Mutating a nanobody against thymidylate kinase

The target is a bacterial thymidylate kinase.

Target sequence: MFITFEGIEGSGKTTQAKLLHEWLIDNGYEVILTREPGGTPAAEEIRKFILSDREEPFPEIAELMLYMAARSFHVQNLIKPALNSGTIVISDRFSDATLAYQGYGRGLSLKDISHLNSLATEGLKPDITFLIDVPVEIGMLRIEGREHDRIEKETLIFHEKVRKGYLQIASENPERIVVIDGTKRTEEIFEEIRKNIERRLKNGI

Starting nanobody, numbered sequentially along the chain: QVQLQESGGGLVQAGGSLRLSCAASGSLFNANYTGWYRQAPGKQREFVAISHDGRTLYAGSVKGRFTISRDNAKNTVYLQMNSLEPEDTAVYYCNVGKNRVVYWGQGTQVTVSA

Every structure and every effect on binding described here is a computed prediction, not a measurement.

Step 1. The double mutation p.Ile50Leu + p.Arg100Ile ranks far worse than the starting design. Originally, the binder's Ile50 in CDR2 packs against the target's helical Glu137 and Ile138, while Arg100 in CDR3 lies against target Val179 and Asp181, hydrogen-bonding to the latter through its backbone. The variant has no reliable binding mode. Either altered branching at position 50 or lost charge at 100 could be responsible.

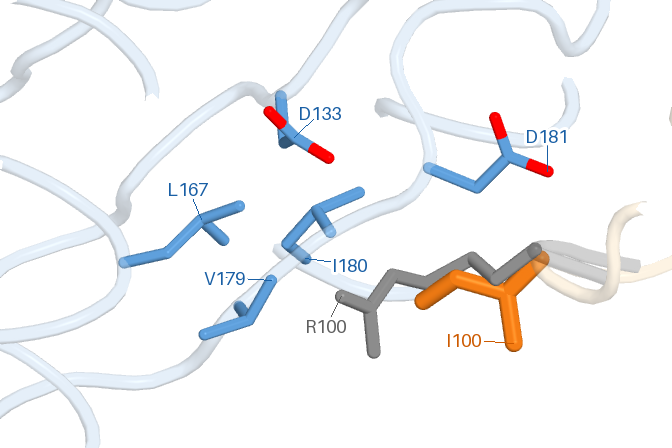
The p.Arg100Ile site near target Val179 and Asp181, with the old side chain gray, the new one orange and target residues blue, as in all close-ups. Here and below, any dashes link polar atoms that lie close in one sampled model; the text follows the consensus of the predictions, so the two can differ.

Step 2. With p.His52Phe + p.Arg55Met, predicted affinity decreases sharply. In CDR2, His52 touches target Ile138 and Thr183 and hydrogen-bonds to Arg142; the binder's Arg55 rests on target Leu141 and bonds to its backbone. Neither replacement can reproduce this polar chemistry, which may be why the variant cannot be placed with confidence.

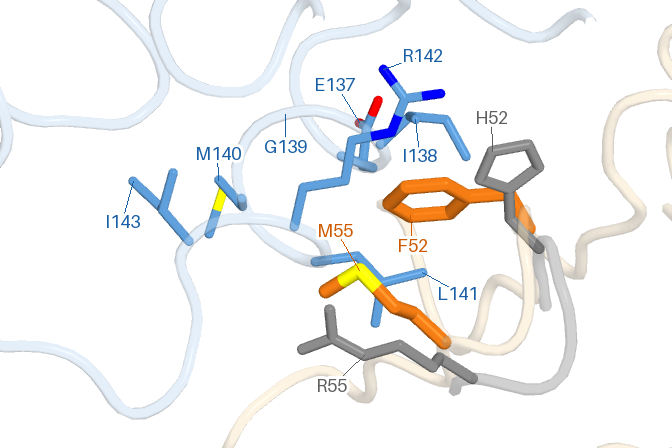
The p.His52Phe + p.Arg55Met variant laid onto the earlier pose, beside target Ile138, Leu141 and Arg142.

Step 3. On its own, p.Arg55Lys leaves predicted affinity essentially unchanged. Lysine keeps a positive charge and still lies against target Leu141, but makes no hydrogen bond to its backbone. That bond therefore appears dispensable. The starting sequence remains the working design.

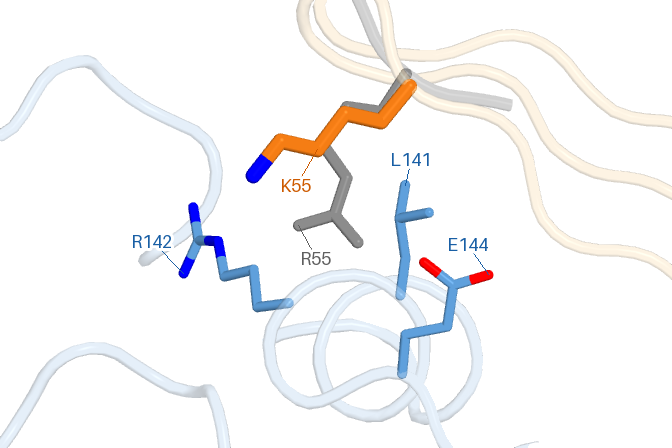
The p.Arg55Lys site with target Leu141, Arg142 and Glu144.

Step 4. The modelled interface deteriorates severely with p.Tyr33Met + p.Arg55Leu. Tyr33 in CDR1 ordinarily sets its ring against target Pro135, Ile138 and Thr183, and the variant yields no dependable complex. Flexible methionine may be a poor substitute for a flat ring, although the simultaneous loss of charge at binder position 55 could also matter.

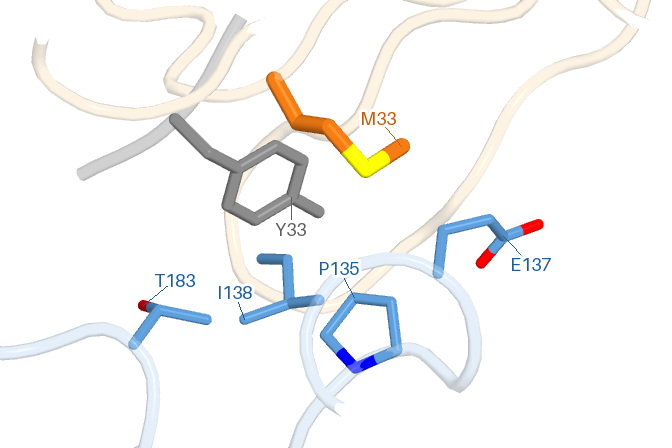
The p.Tyr33Met site with target Pro135, Glu137, Ile138 and Thr183.

Step 5. The pair p.Tyr33Phe + p.Arg100His ranks about level with the working design and is not kept. Phe33 touches the same target residues as tyrosine, suggesting that the hydroxyl is not essential. His100 keeps the backbone hydrogen bond and packing with target Asp181, gives up Val179, and instead touches and hydrogen-bonds to Lys184. These exchanges may roughly cancel.

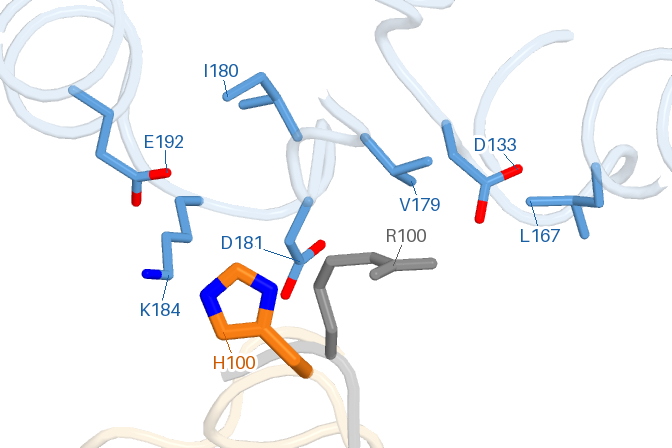
The p.Arg100His site with target residues including Val179, Asp181 and Lys184.

Step 6. Predicted affinity increases with p.Asn32Thr + p.Arg55Lys, which becomes the working design. In CDR1, Thr32 retains asparagine's hydrogen bond to target Thr183 and its packing against the Thr183–Lys184 loop, but loses the bond to Asp181. Lys55 again simply rests on target Leu141. Since lysine alone was neutral in step 3, threonine is the likely source of the gain. It adds no contact, but its branched, less flexible side chain may steady the binder's loop.

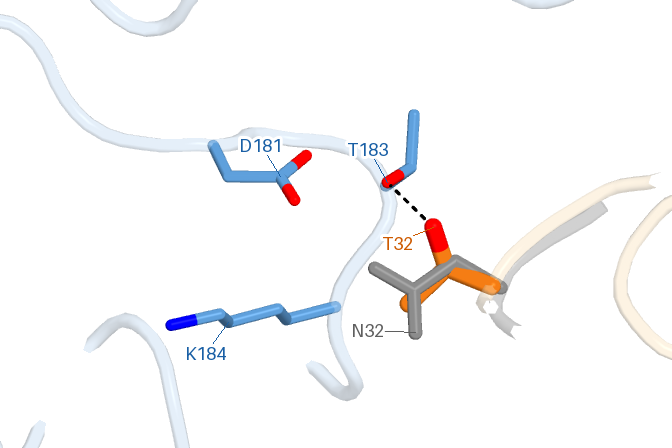
The p.Asn32Thr site with target Asp181, Thr183 and Lys184.

Step 7. The variant carrying p.Phe29Ser ranks better, and the mutation is carried forward. Neither the old nor the new residue at this CDR1 position makes lasting contact with the target, so contacts do not explain the result. Removing a bulky hydrophobic ring may alter how the loop settles.

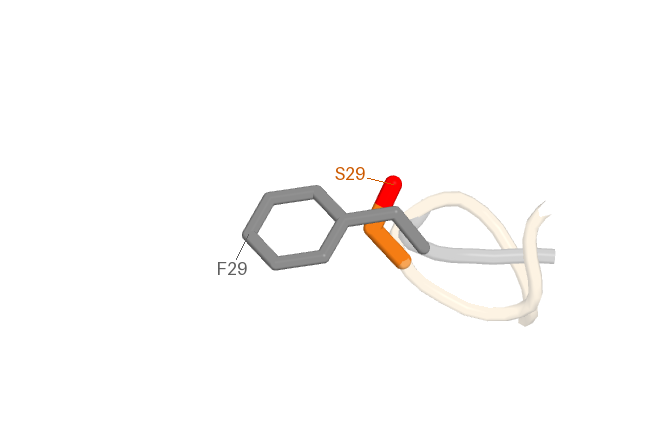
The p.Phe29Ser site, with no target residue close enough to be drawn.

Step 8. After p.Asn99Lys, the nanobody is expected to be a much weaker binder. Asn99 in CDR3 only grazes target Asp181 and Lys184, and lysine merely brushes Asp181. So small a change in contacts hardly accounts for the loss. One possibility is that the longer, positive side chain is unwelcome beside the target's own Lys184.

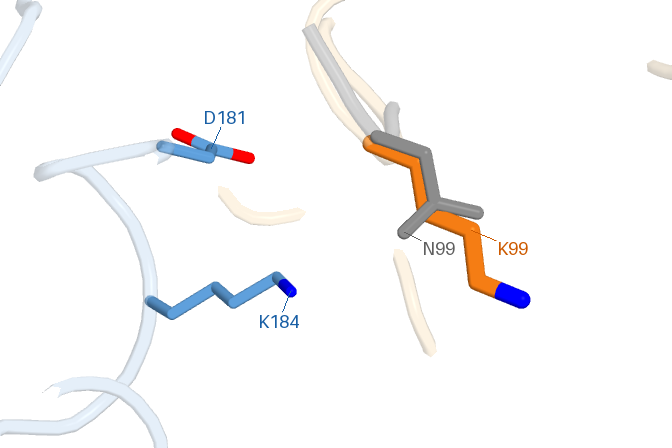
The p.Asn99Lys site with target Asp181 and Lys184.

Step 9. The modelled interface improves with p.Asn30Ser + p.Ala31Val, and both mutations join the working design. These CDR1 positions have no persistent target contact before or after. The difference appears in CDR3, where Asn99 now hydrogen-bonds to target Lys184 and, through its backbone, to Asp181. The pair may help seat that loop indirectly, but their contributions cannot be separated.

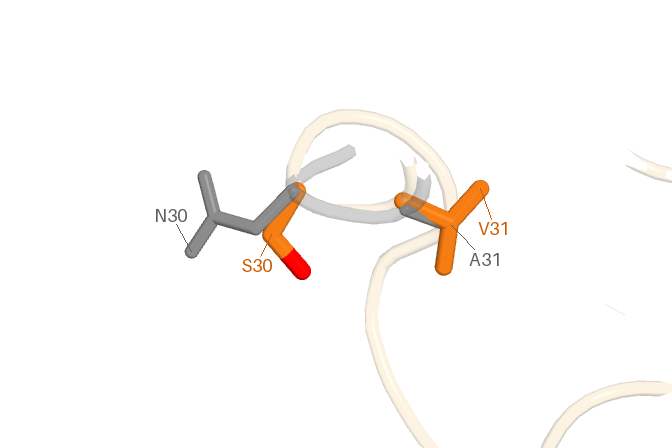
The p.Asn30Ser + p.Ala31Val sites, with no target residue close enough to be drawn.

Step 10. Predicted affinity is far lower with p.His52Thr. Histidine's packing against target Ile138 and Thr183 and its hydrogen bond to Arg142 give way to a glancing contact with Leu141. The binder shifts, and its Asn99 loses the bonds to target Asp181 and Lys184. Threonine is probably too short to span the target's helix and loop. Together with step 2, this suggests a need for both reach and polarity.

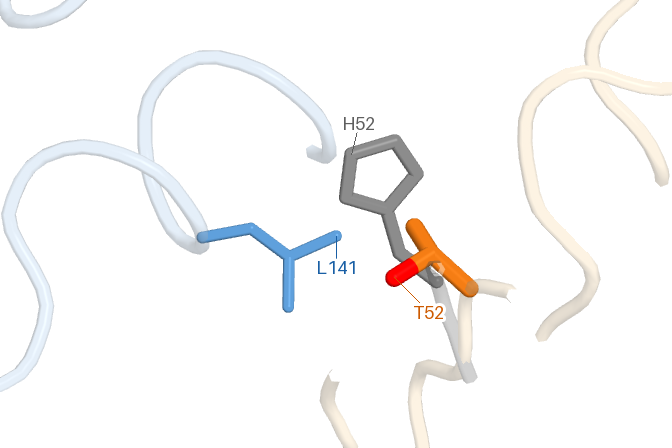
The p.His52Thr site near target Leu141, with the old binder laid onto the new pose.

Step 11. The mutation p.Arg100Gly ranks worse. In the working design, Arg100 by now forms a salt bridge with target Asp133, besides lying against the strand residues Val179 and Asp181. Glycine keeps only the backbone hydrogen bond to Asp181. Elsewhere, the binder's Asn99 loses its hydrogen bonds and Leu57 parts from target Met140. A side chain at position 100 thus seems to support the wider interface, although step 5 suggests it need not be arginine.

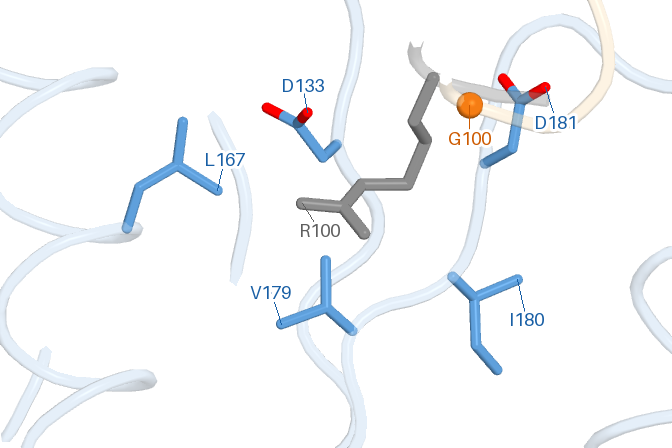
The p.Arg100Gly site with target residues including Asp133, Val179 and Asp181.

Step 12. Made in the present working design, p.Asn99Lys decreases predicted affinity steeply. This time there is a visible cost: asparagine's hydrogen bonds to target Asp181 and Lys184 vanish, leaving a faint contact with Asp181. Asparagine can accept a hydrogen bond from a lysine, whereas another lysine cannot and would tend to repel it. Such repulsion would also fit step 8.

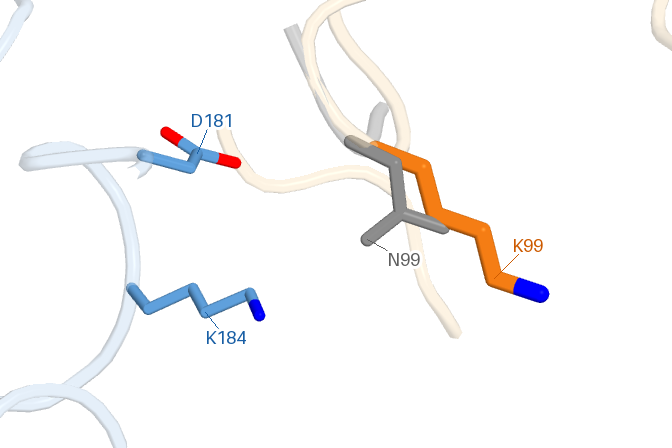
The p.Asn99Lys site in this later background, with target Asp181 and Lys184.

Step 13. With p.Thr32Tyr, the modelled interface deteriorates. The ring touches target Asp181 as well as Thr183 and Lys184, but threonine's hydrogen bond to Thr183 is gone. The binder's His52 trades its bond to target Arg142 for one to the Thr183 backbone, and Asn99 loses its bond to target Lys184. The added bulk appears to disturb the polar network more than the extra packing repays.

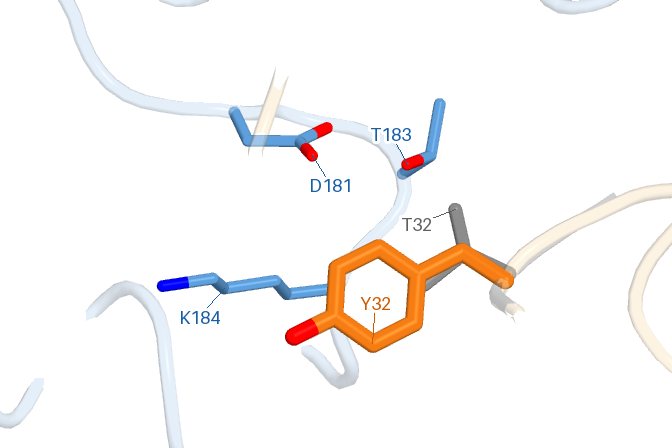
The p.Thr32Tyr site with target Asp181, Thr183 and Lys184.

Step 14. The combination p.Thr32Gln + p.Tyr33Gln ranks far worse, and no credible bound arrangement emerges. It removes both the compact residue bonded to target Thr183 and the ring that covers Pro135 and Ile138. Glutamine may be too long for the first site and too polar for the second, but either change could dominate.

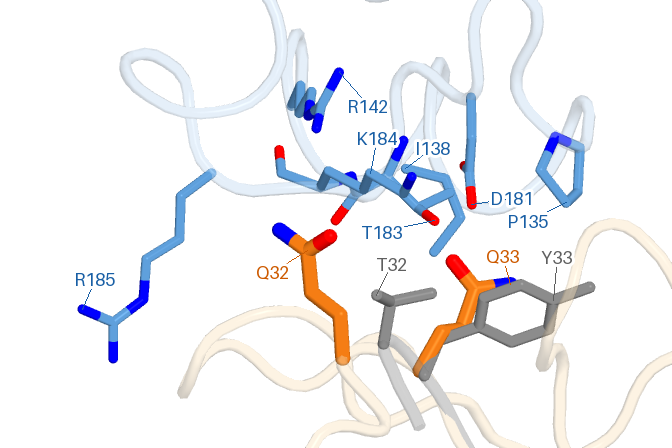
The p.Thr32Gln + p.Tyr33Gln variant laid onto the earlier pose, near target Pro135, Ile138, Thr183 and Lys184.

Step 15. A much weaker binder is expected from p.Thr32Tyr + p.Asn99Lys. The original binder residues hydrogen-bond to the target's Asp181–Lys184 segment, and without them the binder's position becomes uncertain. Each mutation is unfavorable alone, and the pair shows no sign of mutual compensation.

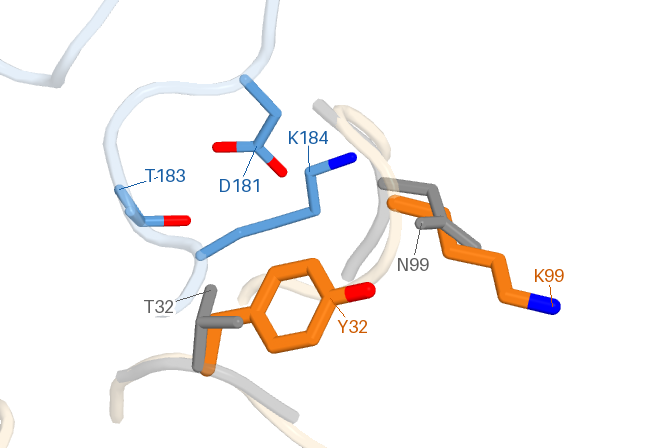
The p.Thr32Tyr + p.Asn99Lys sites with target Asp181, Thr183 and Lys184.

Step 16. Predicted affinity is much lower for p.Lys55Arg + p.Arg100Glu, which has no trustworthy docked position. Lysine and arginine both rest on target Leu141 and were interchangeable in step 3, so suspicion falls on Glu100. It replaces a salt-bridging positive charge with a negative one near target Asp133 and Asp181, where repulsion is likely.

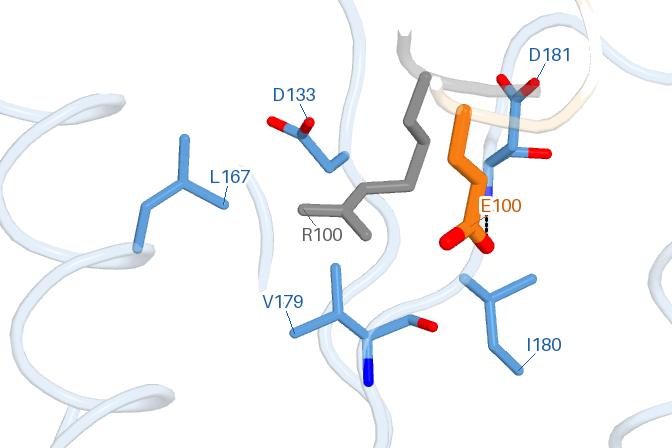
The p.Arg100Glu site with target residues including Asp133, Val179 and Asp181.

Step 17. The variant p.Tyr33Leu + p.Arg100Gln ranks far worse. Leu33 still touches target Pro135 and Ile138, but exchanges Thr183 for Glu137. Gln100 makes a hydrogen bond in place of the salt bridge to target Asp133, loses Val179, and moves its backbone bond from Asp181 to Arg163. The binder shifts: its Ile50 and His52 meet target Leu141 and its Val102 meets Pro135, while Thr32 leaves the target's Thr183–Lys184 loop. The new contacts evidently do not make up for those lost, and neither mutation can be singled out.

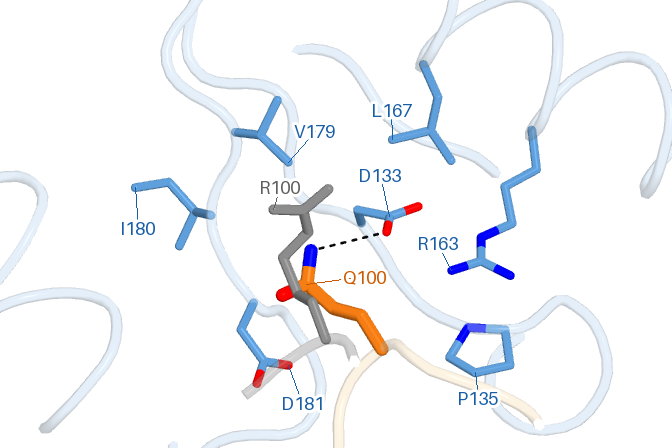
The p.Arg100Gln site with target residues including Asp133, Arg163, Val179 and Asp181.

The best design overall is the one from step 9, carrying p.Phe29Ser + p.Asn30Ser + p.Ala31Val + p.Asn32Thr + p.Arg55Lys. It ranks far better than the starting design, and its interface is predicted with moderate confidence.

Final sequence: QVQLQESGGGLVQAGGSLRLSCAASGSLSSVTYTGWYRQAPGKQREFVAISHDGKTLYAGSVKGRFTISRDNAKNTVYLQMNSLEPEDTAVYYCNVGKNRVVYWGQGTQVTVSA

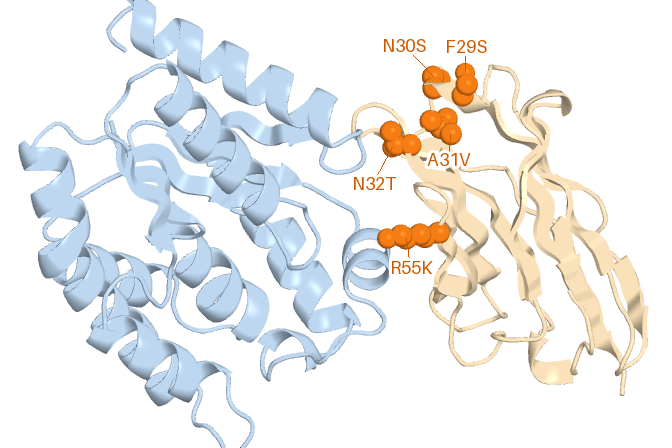
The whole final complex, with the target pale blue, the binder pale orange and side chains that differ from the start as orange spheres.

Against the target's Glu137–Arg142 helix and neighboring Pro135, the predictions favor mainly hydrophobic packing with a few well-placed polar groups. Binder position 33 is best kept aromatic, and histidine at 52 supplies a polar ring that reaches target Ile138, Arg142 and Thr183. The binder's Ile50 and framework Phe47 pack against target Glu137, to which framework Tyr37 hydrogen-bonds. Binder Leu57 covers target Met140 and Leu141, and either lysine or arginine at 55 can lie against Leu141.

Along target Asp133 and the Val179–Lys184 stretch, the predictions favor compact hydrogen-bonding residues at binder positions 32 and 99, namely threonine and asparagine, with arginine at 100 to pair with the acidic surface. Histidine at 100 was tolerated alongside Phe33. Just outside the interface, the preferred CDR1 has Ser29 and the Ser30–Val31 pair, which probably act through loop shape.

The predictions argue against tyrosine at 32, threonine at 52, lysine at 99 and glycine at 100. On the less direct evidence of paired mutations, they also discourage losing the ring at 33, or placing a purely hydrophobic residue at 52, 55 or 100 or an acidic one at 100.